The binder covered a surface where two helices, adjoining loops and a stretch near the C-terminus meet, mixing nonpolar patches, exposed backbone and charged side chains. The target was a tautomerase cis-CaaD-like domain-containing protein from leotiomyceta, and the binder was a 64-residue helical minibinder. All structures and binding outcomes here were computed, not measured.

Target sequence: MPRWLIQHSPNTLTPEEKSHLAQQITQAYVGFGLPAFYVQVHFIEQPAGTSFIGGEQHPNFVALTIYHLARTMTSDEQRQGFLKRIDAFLTPMFEPKGIDWEYFVTEAPRDLWKINGLAPPAAGSEEEKVWVRENRPVRF

Starting binder, the first running best: NNILDDPEDAAFYFSVFLDDAVANGLTEEEALEAYLEYLEAHGYDVEKRRKLADEYFAERERRR

The predicted pose of the binder on its target:
């Protein structure tokens, strides 16, 4: 369930840049031991004239909202390490283009989470191993 | 291209999985086994899997 909502000004990201970023994000969460299909990345292009930063229109802005499940990365070290690695993806893509960007991570309750009507299995469980190998929700 | 090529990154990713699996009732040994199975299912190299675990536990010992 890592879900990234990436709202951006018109013409700020090419299809190739979007695809590359989505792939980098997915690989990071695979490294955390998640099924790849848990990772969602949605690019949402704002219509011209509909994005205001500090009360003024901004032609070159990216706002990212990152949803995680509660109790992930429980230490300050893990949280800072995560942000460091997110910055490693975003800075090279945005800074050279003069894009201003902002993100934050928010948490959803794990027990209020369903995929295709199924409760996702616990981390490291035998059921989760099947979901990883099949790369889809599996009913047992 | 491989997020596990950098030992510091590899240790970080493993530590997050380990803590979550242990919080869900696995022992550290069970969590390591599950993690290695996940990485193998994703196509990662067995030798790199072992290096991840070794470096994490070695670094943790130095911090105790």
């Amino acid at each position: 369930m890592p879900r990234w909502l990436i709202q951006h000004s018109p013409n700020t990201l090419t299809p190739e840049e979007k695809s590359h970023l989505a792939q980098q994000i997915t690989q990071a969460y695979v490294g955390f031991g998640l099924p790849a299909f848990y990772v969602q990345v949605h690019f949402i292009e704002q219509p011209a004239g509909t994005s205001f930063i500090g009360g003024e229109q901004h032609p070159n802005f990216v706002a990212l909202t990152i949803y995680h499940l509660a109790r992930t990365m429980t230490s300050d070290e893990q949280r800072q390490g995560f942000l460091k690695r997110i910055d490693a993806f975003l800075t090279p893509m945005f800074e050279p283009k003069g894009i201003d960007w902002e993100y934050f991570v928010t948490e959803a309750p794990r027990d209020l989470w369903k995929i295709n009507g199924l409760a996702p299995p616990a981390a490291g469980s035998e059921e989760e191993k099947v979901w990883v190998r099949e790369n889809r929700p599996v009913r047992f | 291209n491989n997020i596990l090529d950098d030992p510091e990154d590899a240790a970080f990713y493993f530590s997050v999985f380990l803590d979550d699996a242990v919080a869900n009732g696995l022992t550290e040994e069970e969590a390591l086994e599950a993690y290695l199975e996940y990485l193998e299912a994703h196509g990662y190299d067995v030798e790199k899997r072992r290096k991840l675990a070794d470096e994490y536990f070695a670094e943790r010992e130095r911090r105790r």

## Mutant 1

The binder mutations were A to L at position 21, which grazed target A123, and Y to N at position 35, which touched target G33 and hydrogen-bonded to the G31 backbone. They made predicted binding much weaker. No reliable complex emerged to show which was responsible.

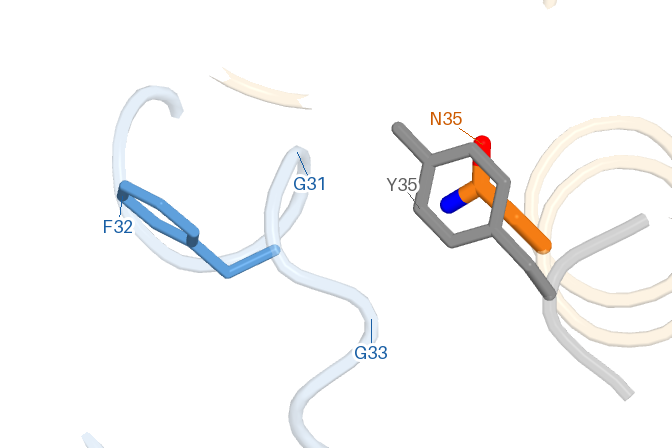
Y (gray) to N (orange) at position 35, with target G31, F32 and G33 in blue. Only one of the repeated predictions is pictured each time, with dashes for its possible hydrogen bonds; some don't hold up in repeat predictions, and the text doesn't count them.

## Mutant 2

This mutant combined I to E at position 3, F to I at position 12 and F to L at position 17. Binder I3 had touched target Q27 and A28, and both phenylalanines had met target F32. With these mutations, binding was expected to be far poorer. No dependable pose was found, though losing two rings plausibly undermined nonpolar packing.

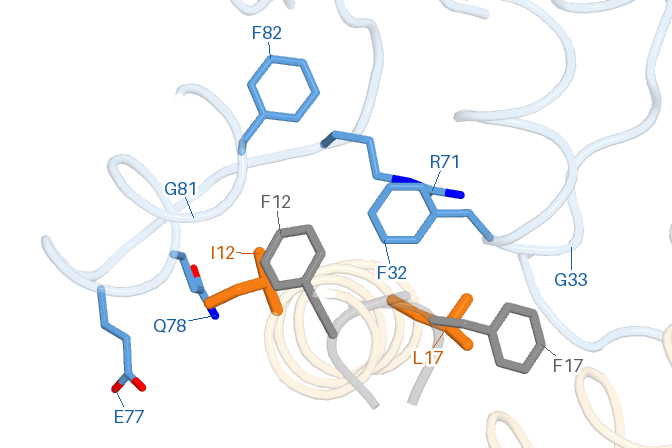
F to I at position 12 and F to L at position 17, near target F32, G33 and F82.

## Mutant 3

D to E at position 9, D to T at position 19 and L to G at position 26 replaced residues that contacted target R85, Q78 and G124, respectively. The predicted consequence was greatly weakened binding. The binder's placement was uncertain, leaving the cause unresolved.

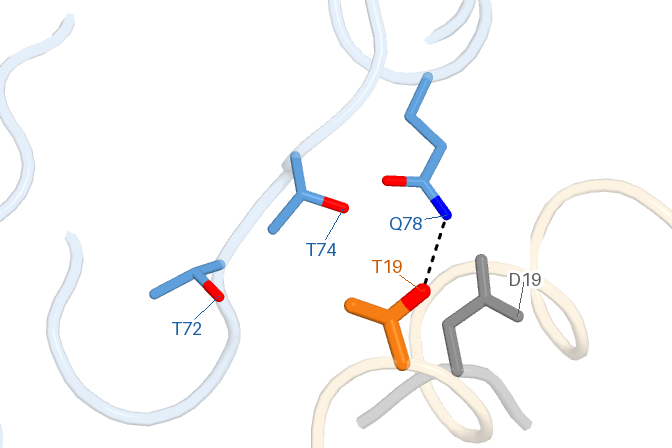
D to T at position 19, near target T72, T74 and Q78.

## Mutant 4

Consider F to I at position 17, which lay against target F32 and G33, with R to G at position 63, which brushed target E77. The pair worsened modelled binding sharply. Binder I17 reached target F32 but not G33, suggesting that the ring covered this patch better.

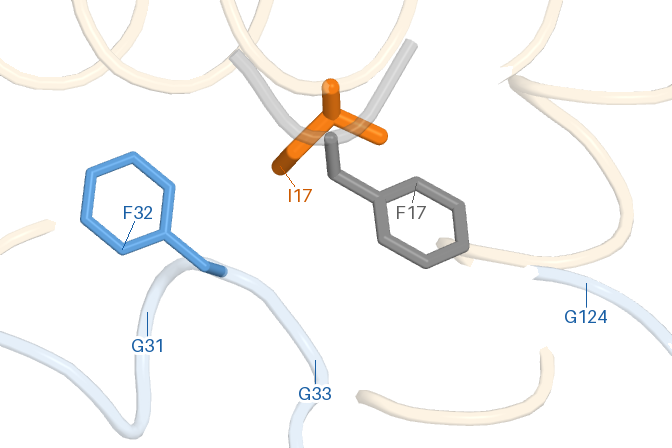
F to I at position 17, near target F32 and G33.

## Mutant 5

Y to F at position 13 accompanied H to Y at position 42. The tyrosine had touched target G31, F32 and R85; the histidine had sat among target V30, P35, A36 and V132, hydrogen-bonding to the L34 backbone. The mutations made predicted binding stronger, and this mutant became the running best.

Binder Y42 kept that packing and now hydrogen-bonded to target N135 and the backbones of A36 and V132, while binder F13 gained target A28. Tyrosine's longer reach may have satisfied more polar groups, but neither mutation was tested alone.

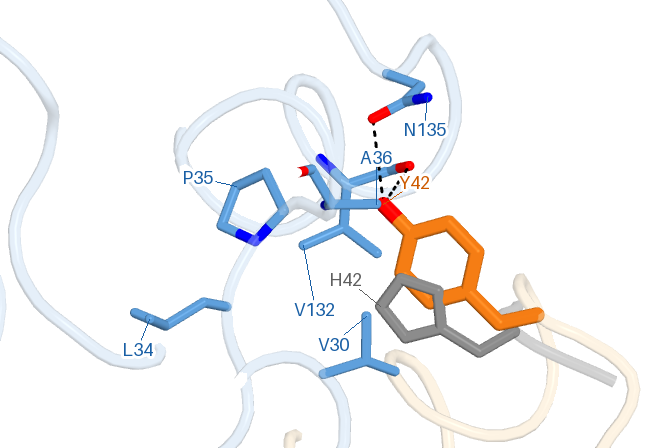
H to Y at position 42, near target A36, V132 and N135.

## Mutant 6

Y to S at position 42 replaced that hydrogen-bonding ring, and R to Y at position 63 changed a residue without lasting target contact. Binding was expected to be far poorer. Binder S42 only skimmed target V30 and binder Y63 stayed unengaged, pointing to the lost ring as the likely cause.

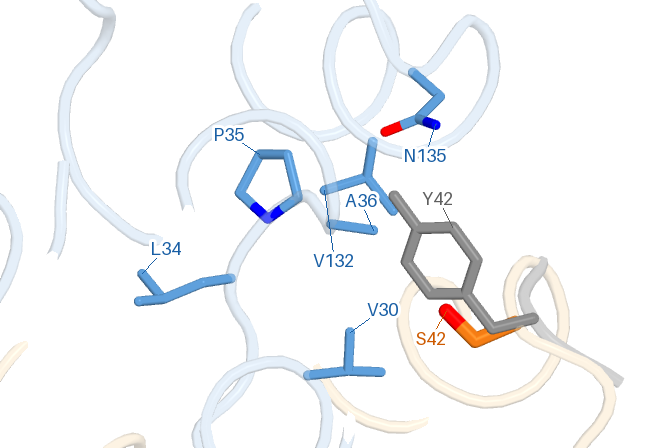
Y to S at position 42, near target V30, P35 and V132.

## Mutant 7

N to L at position 24 and L to W at position 39 changed residues touching target A122 and V30, respectively; Y to M at position 42 replaced the ring beside target P35. The computed consequence was greatly weakened binding. No trustworthy pose remained, although methionine would be unlikely to reproduce tyrosine's hydrogen bonds.

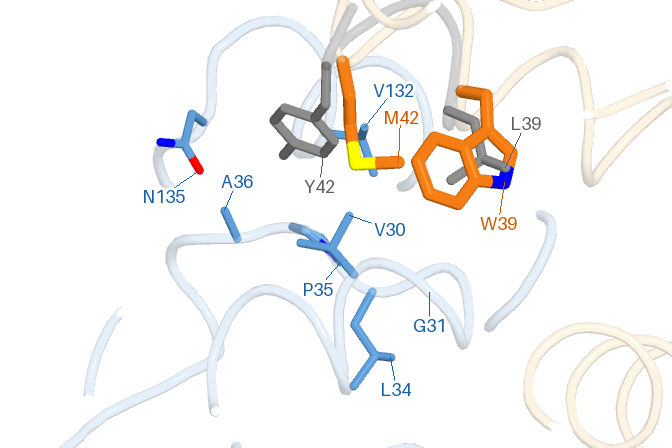
Y to M at position 42 and L to W at position 39, near target V30 and P35.

## Mutant 8

Next came F to A at position 13, which touched target A28, G31 and F32, and Y to I at position 42, which bridged target A36 and V132. Together they worsened predicted binding severely. Binder A13 retained only target F32, and binder I42 scarcely reached target V30, so both sites were probably underfilled.

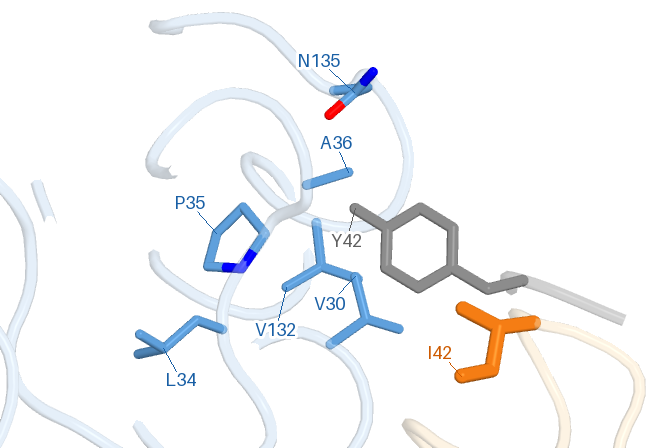
Y to I at position 42, near target V30, A36 and V132.

## Mutant 9

I to Y at position 3 and F to S at position 13 altered two neighbors of target A28. They left predicted binding about the same, and neither was kept. Binder Y3 spread across target Q27, A28 and R85, while binder S13 touched target F32 and hydrogen-bonded to R85. These contacts may have offset the missing phenylalanine.

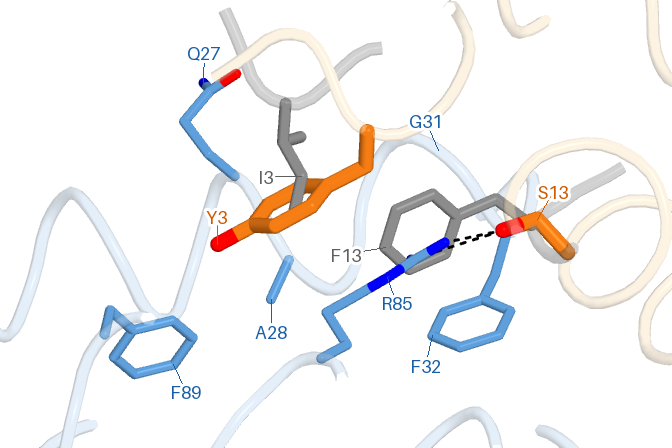
I to Y at position 3 and F to S at position 13, near target A28, F32 and R85.

## Mutant 10

I to P at position 3, beside target A28, was paired with Y to S at position 42, hydrogen-bonded to target A36, V132 and N135. Binding was expected to be poorer. Binder P3 touched target Q27, and serine again lost the hydrogen bonds, probably explaining the decline. The contacts did not explain why it was milder than in mutant 6.

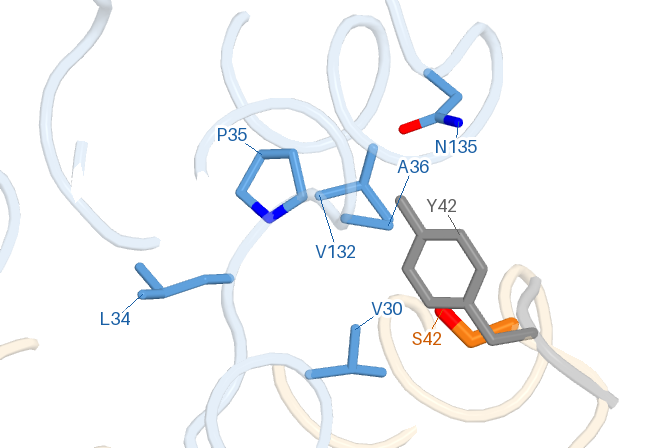
Y to S at position 42, near target A36, V132 and N135.

## Mutant 11

D to T at position 19 changed a hydrogen-bond partner of target Q78; L to V at position 26 and A to G at position 34 shortened two residues resting on target G124. The predicted consequence was weakened binding. Threonine kept the bond, but the shortened residues hardly reached the target, and binder Y38 lost its hydrogen bond to target G124, suggesting a looser fit there.

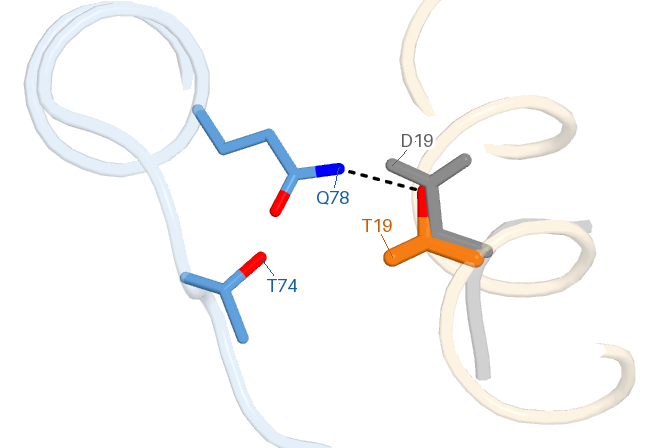
D to T at position 19, near target T74 and Q78.

## Mutant 12

Consider F to L at position 17, which covered target F32 and G33, with R to M at position 63, which had no stable target partner. Modelled binding worsened greatly. Binder M63 stayed unengaged, and leucine, like isoleucine earlier, missed target G33. A flat ring probably fits better over glycine's exposed backbone.

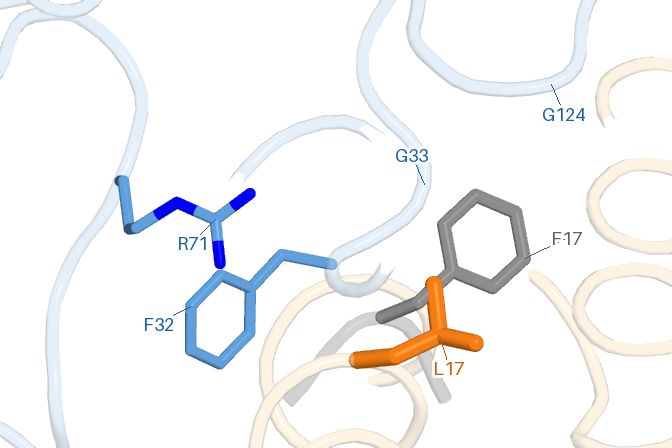
F to L at position 17, near target F32 and G33.

## Mutant 13

F to L at position 12, which contacted target F32, Q78, G81, F82 and R85, came with N to I at position 24, beside target A122. They made predicted binding weaker. Binder I24 kept its contact, but binder L12 lost target F82 and R85, suggesting that leucine filled the site incompletely.

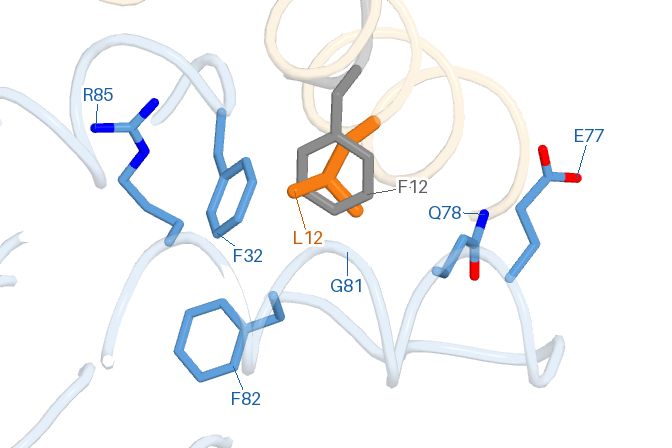
F to L at position 12, near target F32, F82 and R85.

## Mutant 14

The mutations were A to G at position 11, which lacked persistent target contact, and A to Q at position 34, which touched target G124. With both made, binding was expected to be better, and this became the running best. Binder Q34 hydrogen-bonded to the target G124 backbone and reached K129, a plausible benefit that could not be separated from the glycine's effect.

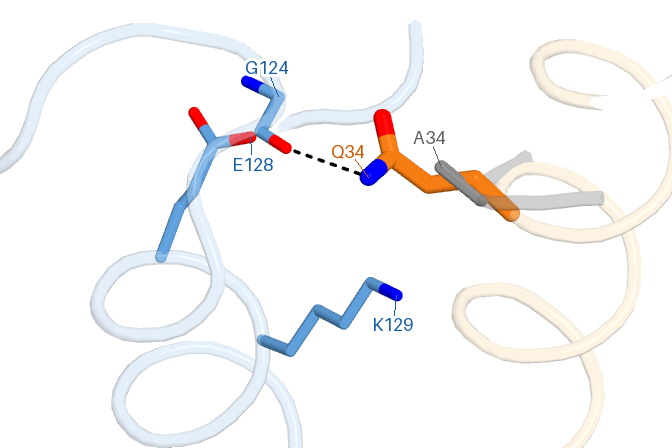
A to Q at position 34, near target G124, E128 and K129.

## Mutant 15

F to V at position 13 and Y to M at position 42 replaced rings lying against target F32 and P35, respectively. The computed consequence was greatly weakened binding. No convincing complex was obtained, but the result matched every earlier removal of binder Y42.

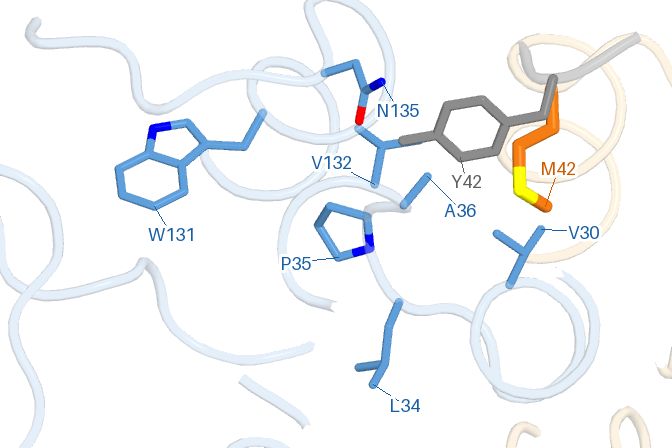
Y to M at position 42, laid onto the earlier design's pose near target P35, V132 and N135.

## Mutant 16

Consider D to N at position 20, Q to A at position 34 and Y to N at position 38. The aspartate had formed a salt bridge with target R71, the glutamine had bonded to target G124, and the tyrosine had contacted target G33, E128, K129 and V132. The combination improved predicted binding and became the running best.

Binder N20 hydrogen-bonded to the target T72 backbone, and binder N38 to target E128 and the G33 backbone. These new backbone bonds may have outweighed the one surrendered at position 34, although no mutation was isolated.

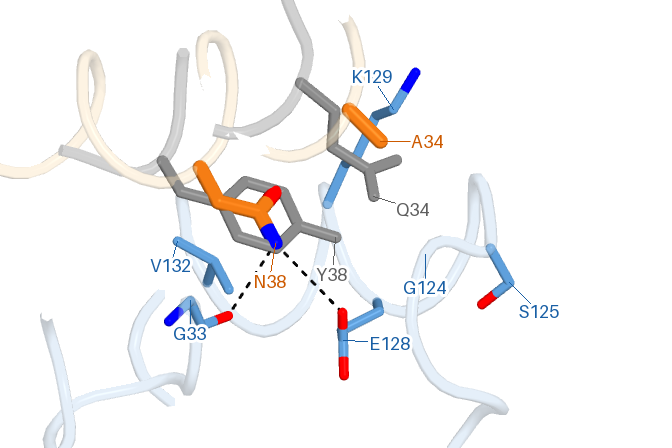
Y to N at position 38 and Q to A at position 34, near target G33, G124 and E128.

## The resulting design

Mutant 16 was the overall best, with far better predicted binding than the start. It carried G11, F13, N20, N38 and Y42, with position 34 back to alanine.

Final sequence: NNILDDPEDAGFFFSVFLDNAVANGLTEEEALEAYLENLEAYGYDVEKRRKLADEYFAERERRR

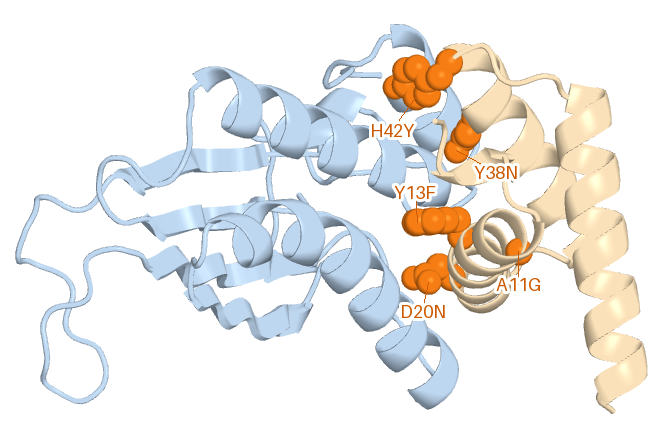
The final complex, with the target pale blue, the binder pale orange and side chains that differ from the start as orange spheres.

The predictions favored binder phenylalanines at positions 12 and 17 around target F32, and tyrosine at position 42 to combine packing with hydrogen bonds between target A36, V132 and N135. Position 13 suited phenylalanine but tolerated serine alongside binder Y3. Around this core, the best model placed asparagines at positions 20 and 38 against exposed target backbone, and retained binder D9, D19 and Y35 as polar partners of target R85, Q78 and G31.

Although the mutations always came in groups, the predictions favored avoiding aliphatic replacements at binder positions 12 and 17, nonaromatic residues at 42, and the joint shortening of positions 26 and 34 beside target G124.